Side-chain swaps in an antibody Fv directed at a phage head-tail adaptor

The target was a putative SPP1-family phage head-tail adaptor from Sporomusaceae, possibly a single domain of it.

Target sequence: MSVAAKNKKIILQEPIKVEDDKGGRAVTGYNSYTVWAEFWKPKVVTADSTGTMLSELTRNIIIWRRSDIRKGWRVLYGSKIFSVEHVYDWEKNETMLVCKEVVR

Starting Fv, with heavy (HC) and light (LC) chains each numbered sequentially: VH: QVQLVQSGAEVKKPGSSVKVSCKASGGTLYDHIVSWVRQAPGQGLEWMGGIFQRAGLINYAQKFQGRVTITADESTSTAYMELSSLRSEDTAVYYCARLSDFYDSDGDIIVNVPDIWGQGTTVTVSS VL: QSALTQPASVSASPGQSITISCTGTSSDVDLLSDVSWYQQHPGKAPKLLIFDVSKRLSGVSHRFSGSKSGNTASLTISGLQAEDEADYYCASDAENGKIVFGTGTKVTVL

Co-folded model of the target and the binder:
Amino acid sequence: MSVAAKNKKIILQEPIKVEDDKGGRAVTGYNSYTVWAEFWKPKVVTADSTGTMLSELTRNIIIWRRSDIRKGWRVLYGSKIFSVEHVYDWEKNETMLVCKEVVR
Amino acid sequence: QVQLVQSGAEVKKPGSSVKVSCKASGGTLYDHIVSWVRQAPGQGLEWMGGIFQRAGLINYAQKFQGRVTITADESTSTAYMELSSLRSEDTAVYYCARLSDFYDSDGDIIVNVPDIWGQGTTVTVSS
Amino acid sequence: QSALTQPASVSASPGQSITISCTGTSSDVDLLSDVSWYQQHPGKAPKLLIFDVSKRLSGVSHRFSGSKSGNTASLTISGLQAEDEADYYCASDAENGKIVFGTGTKVTVL
């Protein structure tokens, strides 16, 4: 994979979690990091074990390797917000983010 | 059609503050990036900062860091820009602009750019 | 440190073509990847003409075209008309959703 394939600017958002006065944890804001990314085309996943047609869309987003991203981070791309669902090491020097768009 | 209507012209003394409003009609601001851009007489466009309220993201140009505050109110679809410690060189027309997503043939966002502009608010700073 | 430099002015006679350049600083070649172009008549807000280097907004005359080569984006106005006399700005998306505007070009129709 070449540097030219990463041609989209995104903002990674790391949730800032603070213990609330009830002993739980609440998200109070985000740390933001701008990185270059490659978006893979959406995949349509069809059919369950009964043969019923199902469609499920996720977005695979490839960035340069980093180890800090976890499920619950967000990706901002234009006016769209994606939640990070899974994080994988990808190729030798990349990270794959499996994301779903957050709808209102 | 979405329109951005800004508050009226203001005359201010040096050292004071100004707060300009930008209200969307026919649409919302919460789900969009809103930028503030100024233009001094005879000069070019100068980006001051922007807000993406839904994402909790606010950015300021380095030049204005510490003097500018950008906020938004979802319930009224109104964004605000406040500039403090005014000087005569802050005399300018101040614009708000809402960015629009534009898409490629695959349905992916290709760019997000200022598309809908307010009419501008003239702020004059004089003794 | 990002900046977009344009010529201060360009002029030509009606019917001619002009080209307005928008040059990024040498340290930020990615600044030109998504250039947009704005037209501003005196006393009016800027108006989006071109996004993503070369794509015209709906309703914009085909006399306006955008391109890029190397570290320079260009707006070309063919068949110059009196109403094209205006200021023109390139713009680009910088880090963290910040916007960089070009220095602006006054187009004069002779």

All structures and effects on binding were computed, and none was measured.

With HC F52H + HC Q53E + LC D93E, the first candidate was expected to bind less tightly than the parent sequence. In CDR-H2, F52 had rested against target S79 and I81. Histidine added a hydrogen bond to the S79 backbone but gave up I81, while position 53 stayed unengaged. In CDR-L3, E93 lost the backbone hydrogen bond to target K9. Either loss could have mattered, and the swaps were dropped.

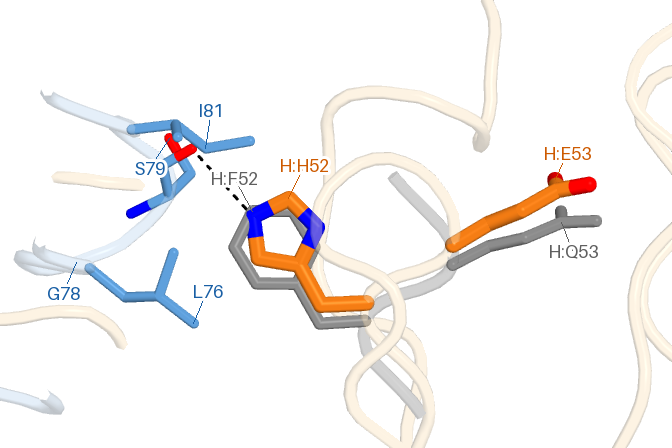
HC F52H + HC Q53E near target L76, G78, S79 and I81, with old side chains gray, new ones orange and target residues blue. Dashes in these pictures mark polar contacts in a single prediction; a bond that most other predictions lack is treated as absent in the text.

By the model's reckoning, HC H32Y bound about as well as the parent sequence. Neither ring at this CDR-H1 position made lasting contact with the target, and histidine stayed.

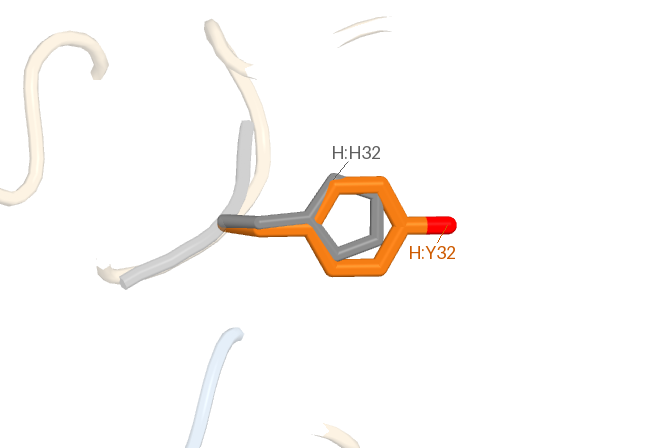
HC H32Y, with no target residue close enough to draw.

For LC N96H, the prediction was no real difference. Asparagine had hydrogen-bonded to target T34 through both backbone and side chain. Histidine kept the backbone bond and lay against target S32 and Y33, apparently an even trade. It was not adopted.

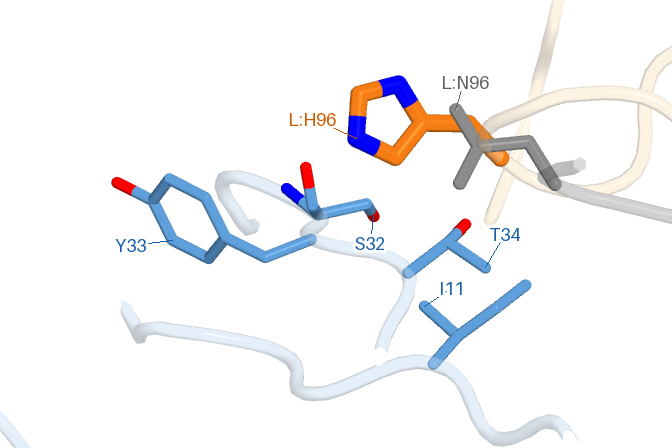
LC N96H beside target I11, S32, Y33 and T34.

HC G56N was predicted to strengthen binding. Glycine had made no steady contact from CDR-H2, whereas asparagine leaned on target Y30 and hydrogen-bonded to target R74. Placing a side chain against an unused aromatic surface plausibly helped. This candidate became the parent sequence.

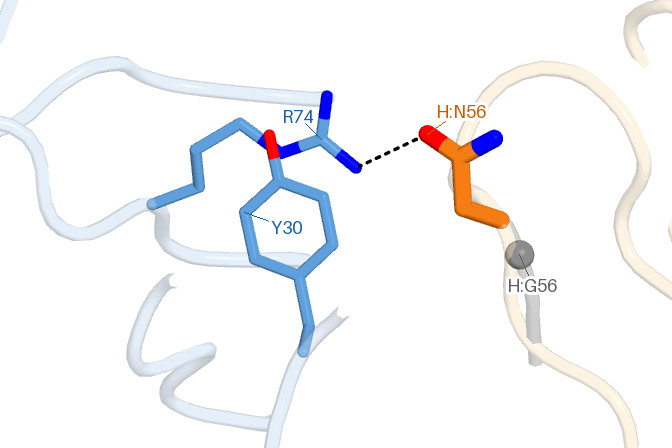
HC G56N with target Y30 and R74.

With HC L57Q, the modelled binder ranked below the parent sequence. Leucine had only grazed target I11, Q13, S32 and L76. Glutamine hydrogen-bonded to Q13 and S32 and packed on L76, but HC N56 lost its bond to target R74 and HC D101 its packing on target G78. A polar amide sheds water at a cost, which the new bonds may not have repaid. Leucine was retained.

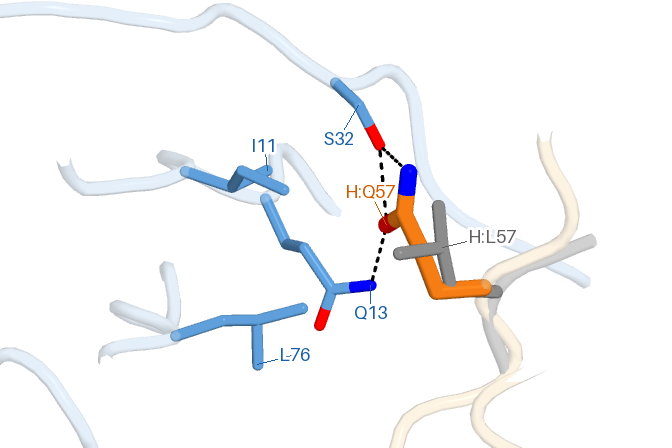
HC L57Q among target I11, Q13, S32 and L76.

With HC I109N, the binder was expected to bind about as tightly as before. In CDR-H3, isoleucine had brushed target K8 and Y77, while asparagine packed against K8 and hydrogen-bonded to it. The position seemed to tolerate either character, and the parent sequence stood.

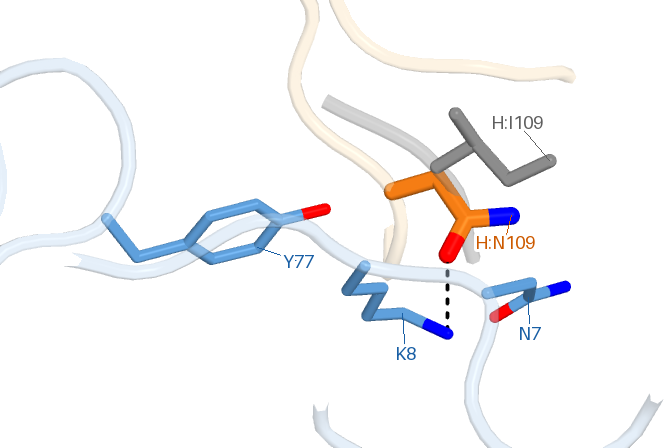
HC I109N near target N7, K8 and Y77.

By the model's reckoning, HC N56D + HC D101S + LC N96Y made a far weaker binder. D56 formed a salt bridge with target R74 but left Y30. In CDR-H3, D101 had packed on target G78 and S79 and bonded to both the backbone and side chain of S79; serine kept only the backbone bond. Y96 abandoned target T34 for I11 and L76 through G78, and HC F52 lost target I81. The interface appeared to have shifted, though no single swap could be blamed, and all were discarded.

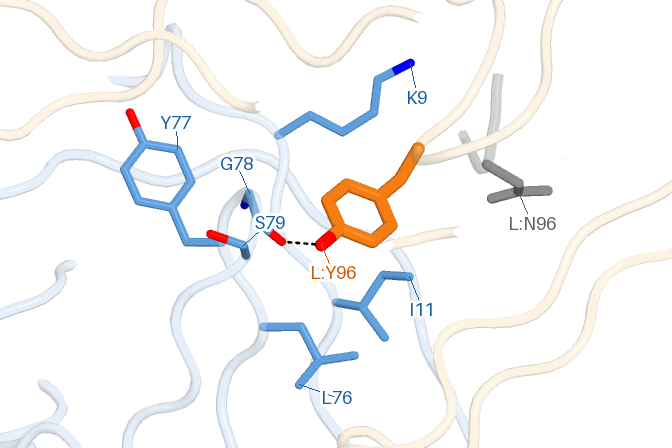
LC N96Y with target K9, I11, L76, Y77, G78 and S79, the old binder overlaid on the new pose.

For HC N112Q + LC S33G + LC N96L, the computed verdict was worse. Q112 touched target G78 as asparagine had, and G33 gave up faint CDR-L1 contacts with target K9 and W36. L96, whose side chain cannot hydrogen-bond, left target T34 for I11 and L76, and HC F52 again lost I81. Leaving T34 was a plausible but unisolated cause. The candidate was set aside.

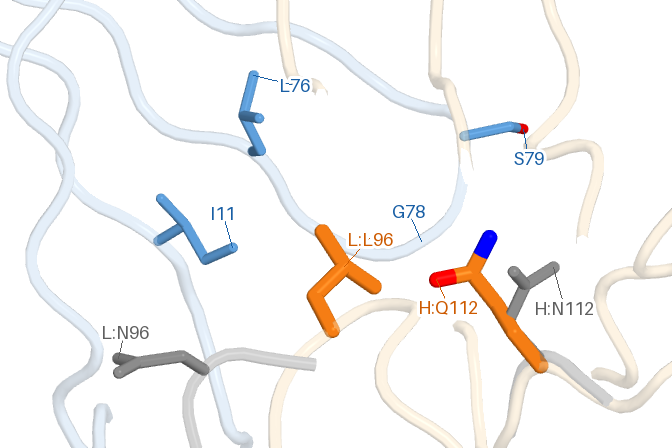
LC N96L + HC N112Q with target I11, L76, G78 and S79, the old binder overlaid on the new pose.

HC L57M + HC D101S + LC N96D was predicted to weaken binding greatly, and was rejected. The model could not place this Fv with confidence, so no new contacts could explain the result. The swaps did alter two hydrogen-bonding residues at once, those facing target S79 and T34.

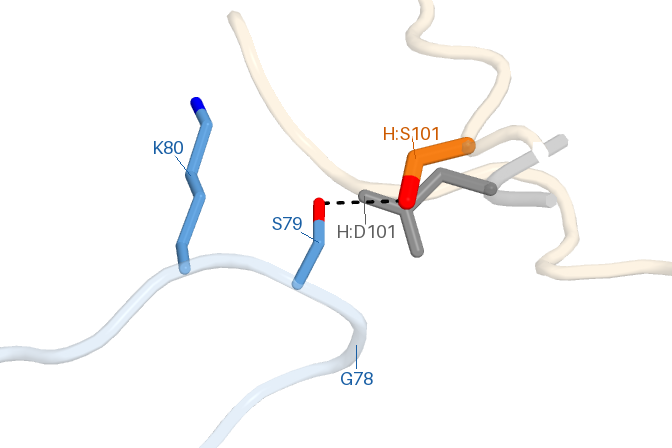
HC D101S near target G78, S79 and K80.

With LC D30E + LC S33Y + LC D93N, the modelled binder ranked alongside the parent sequence. E30 added a hydrogen bond to its packing on target W36, Y33 settled against target N7 and W36, and N93 preserved the backbone bond to target K9. HC D101 lost its packing on target G78. The richer CDR-L1 contacts brought no net gain, and nothing was carried forward.

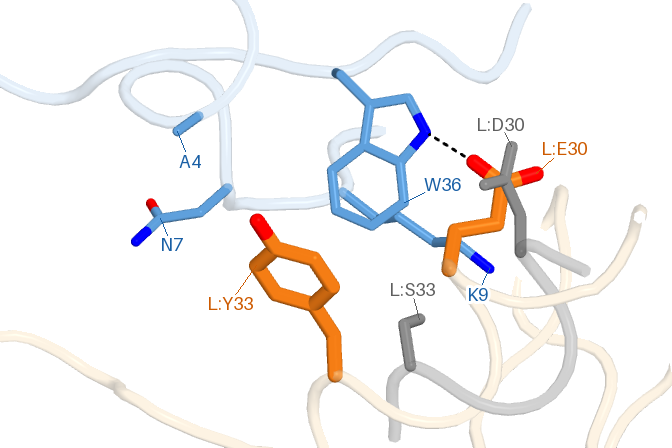
LC S33Y + LC D30E with target A4, N7, K9 and W36.

With HC I33F, the binder was expected to bind more tightly. Isoleucine in CDR-H1 had skimmed target G78, and phenylalanine only lightly touched G78 and I11. However, HC L57 now packed on I11, and LC N96 gained packing on target S32 and a bond to the T34 backbone, although HC A55 lost target I81. The larger ring may have acted indirectly, by seating neighboring loops. This became the parent sequence.

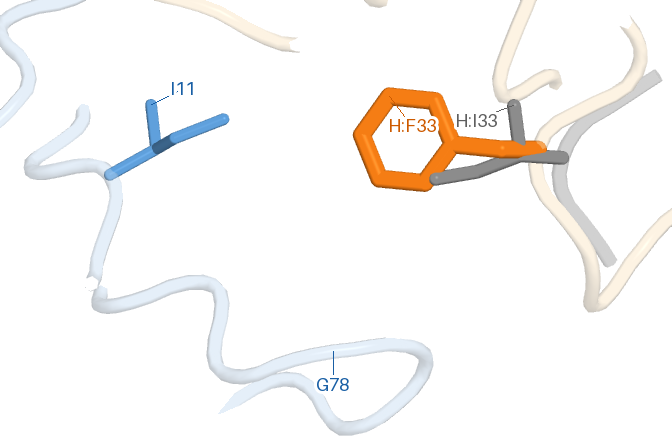
HC I33F near target I11 and G78.

By the model's reckoning, LC S33M was as good a binder as the parent sequence. Serine by now rested on target W36, and methionine did likewise, its extra length finding no new partner. Serine stayed.

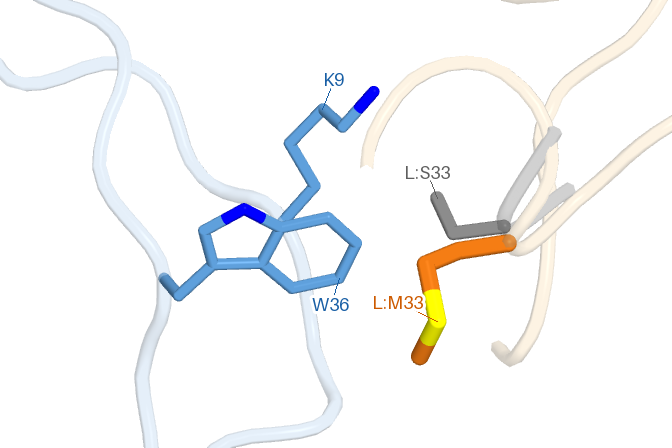
LC S33M beside target K9 and W36.

For LC L57P, the prediction was little change. This CDR-L2 position had no steady target contact with either residue, and the swap was not kept.

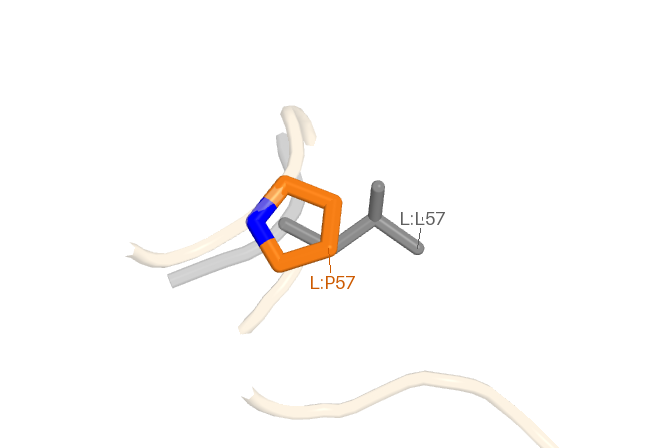
LC L57P, with no target residue within drawing range.

HC N56A was predicted to leave binding essentially unchanged. Alanine lost the hydrogen bond to target R74 but still packed on Y30. This suggested that the earlier gain over glycine owed more to that packing, or to a less flexible backbone, than to the bond. Asparagine remained.

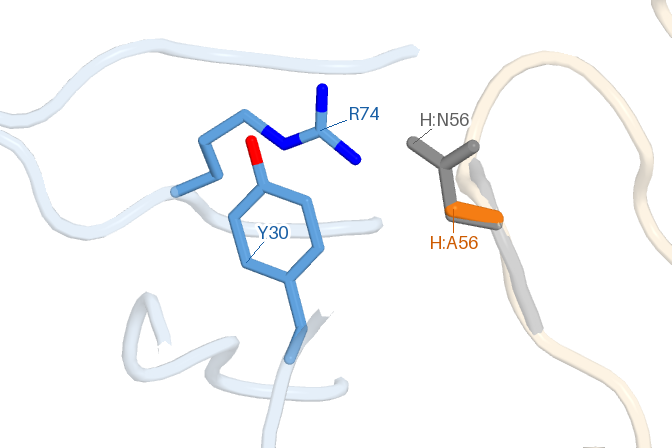
HC N56A with target Y30 and R74.

With HC D31N, the modelled binder ranked level with the parent sequence. Removing this CDR-H1 charge broke a salt bridge to target R104 and left a glancing contact with target S79. An ion pair with a chain's last residue may be too exposed to contribute much. Aspartate was retained.

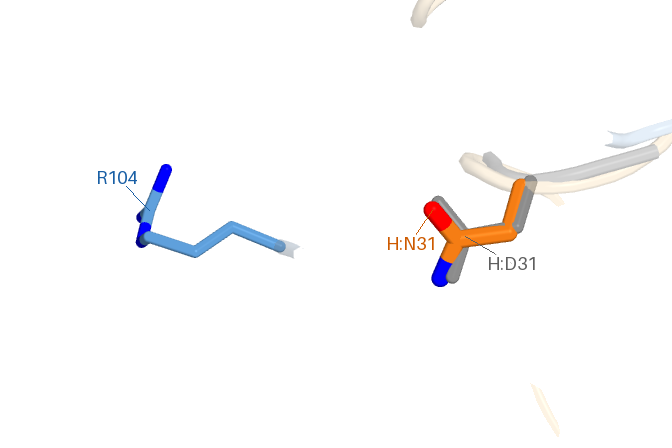
HC D31N near target R104.

With HC H32Y + HC D108E + LC L57P, the binder was expected to bind more tightly. Y32 now brushed target S79, P57 remained uninvolved, and E108 in CDR-H3 kept the salt bridge to target R59. The H32Y and L57P swaps had each been neutral alone, which hinted that glutamate's longer reach helped. Yet D108E was never tried alone, and the contacts gave no clear explanation. All three entered the parent sequence.

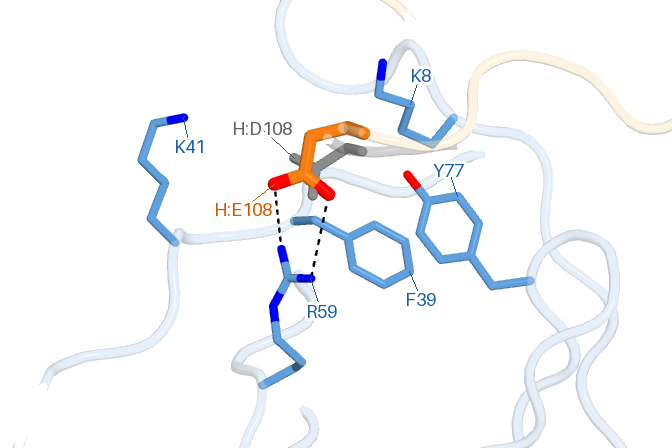
HC D108E among target K8, F39, K41, R59 and Y77.

By the model's reckoning, HC Y103D + LC A94G + LC I99V made a weaker binder, and it was not adopted. Position 103 in CDR-H3 lost a slight contact with target K80. Neither CDR-L3 position touched the target steadily before or after, but nearby LC N96 lost its bond to the T34 backbone. Trimming these side chains may have loosened the loop.

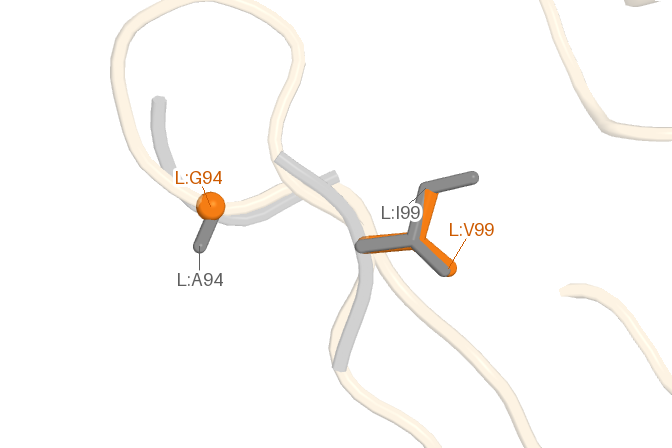
LC A94G + LC I99V, with no target residue near enough to show.

The best design carried HC H32Y + HC I33F + HC G56N + HC D108E + LC L57P. It had a confidently modelled interface and was predicted to bind far better than the starting Fv.

Final sequence: VH: QVQLVQSGAEVKKPGSSVKVSCKASGGTLYDYFVSWVRQAPGQGLEWMGGIFQRANLINYAQKFQGRVTITADESTSTAYMELSSLRSEDTAVYYCARLSDFYDSDGEIIVNVPDIWGQGTTVTVSS VL: QSALTQPASVSASPGQSITISCTGTSSDVDLLSDVSWYQQHPGKAPKLLIFDVSKRPSGVSHRFSGSKSGNTASLTISGLQAEDEADYYCASDAENGKIVFGTGTKVTVL

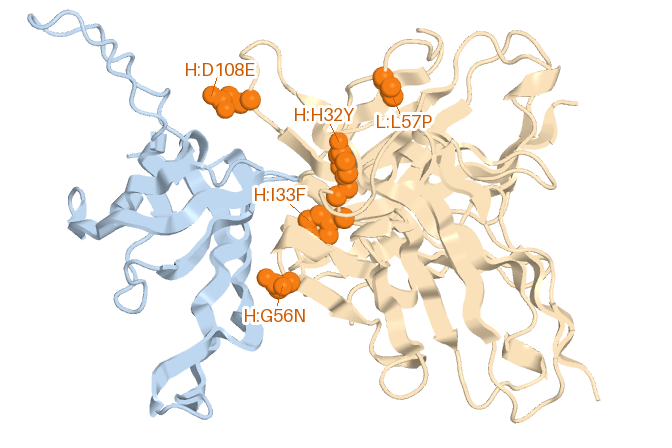
The final complex, with the target pale blue, the binder pale orange and side chains that differ from the start as orange spheres.

The predictions favored a binder centered on target Y77 through I81, with an aromatic HC F52 against S79 and I81, HC D101 hydrogen-bonding to S79, and HC I109 and N112 alongside. They preferred phenylalanine at HC 33, leucine over glutamine at HC 57, and a small side chain at HC 56 that met target Y30. On the light chain, they favored asparagine or histidine at 96, holding target T34, and aspartate or asparagine at 93, preserving the backbone bond to target K9.

Acidic residues complemented the target's basic surface, with HC E108 at R59, HC D104 at K8 and LC D34 at K9, although the bridge from HC D31 to R104 appeared dispensable. Extra hydrogen bonds alone did not ensure a predicted gain, nor did larger side chains at target W36. The predictions argued against combinations that shortened HC D101, drew LC 96 away from T34, took HC 52 off I81, or trimmed the residues around LC N96.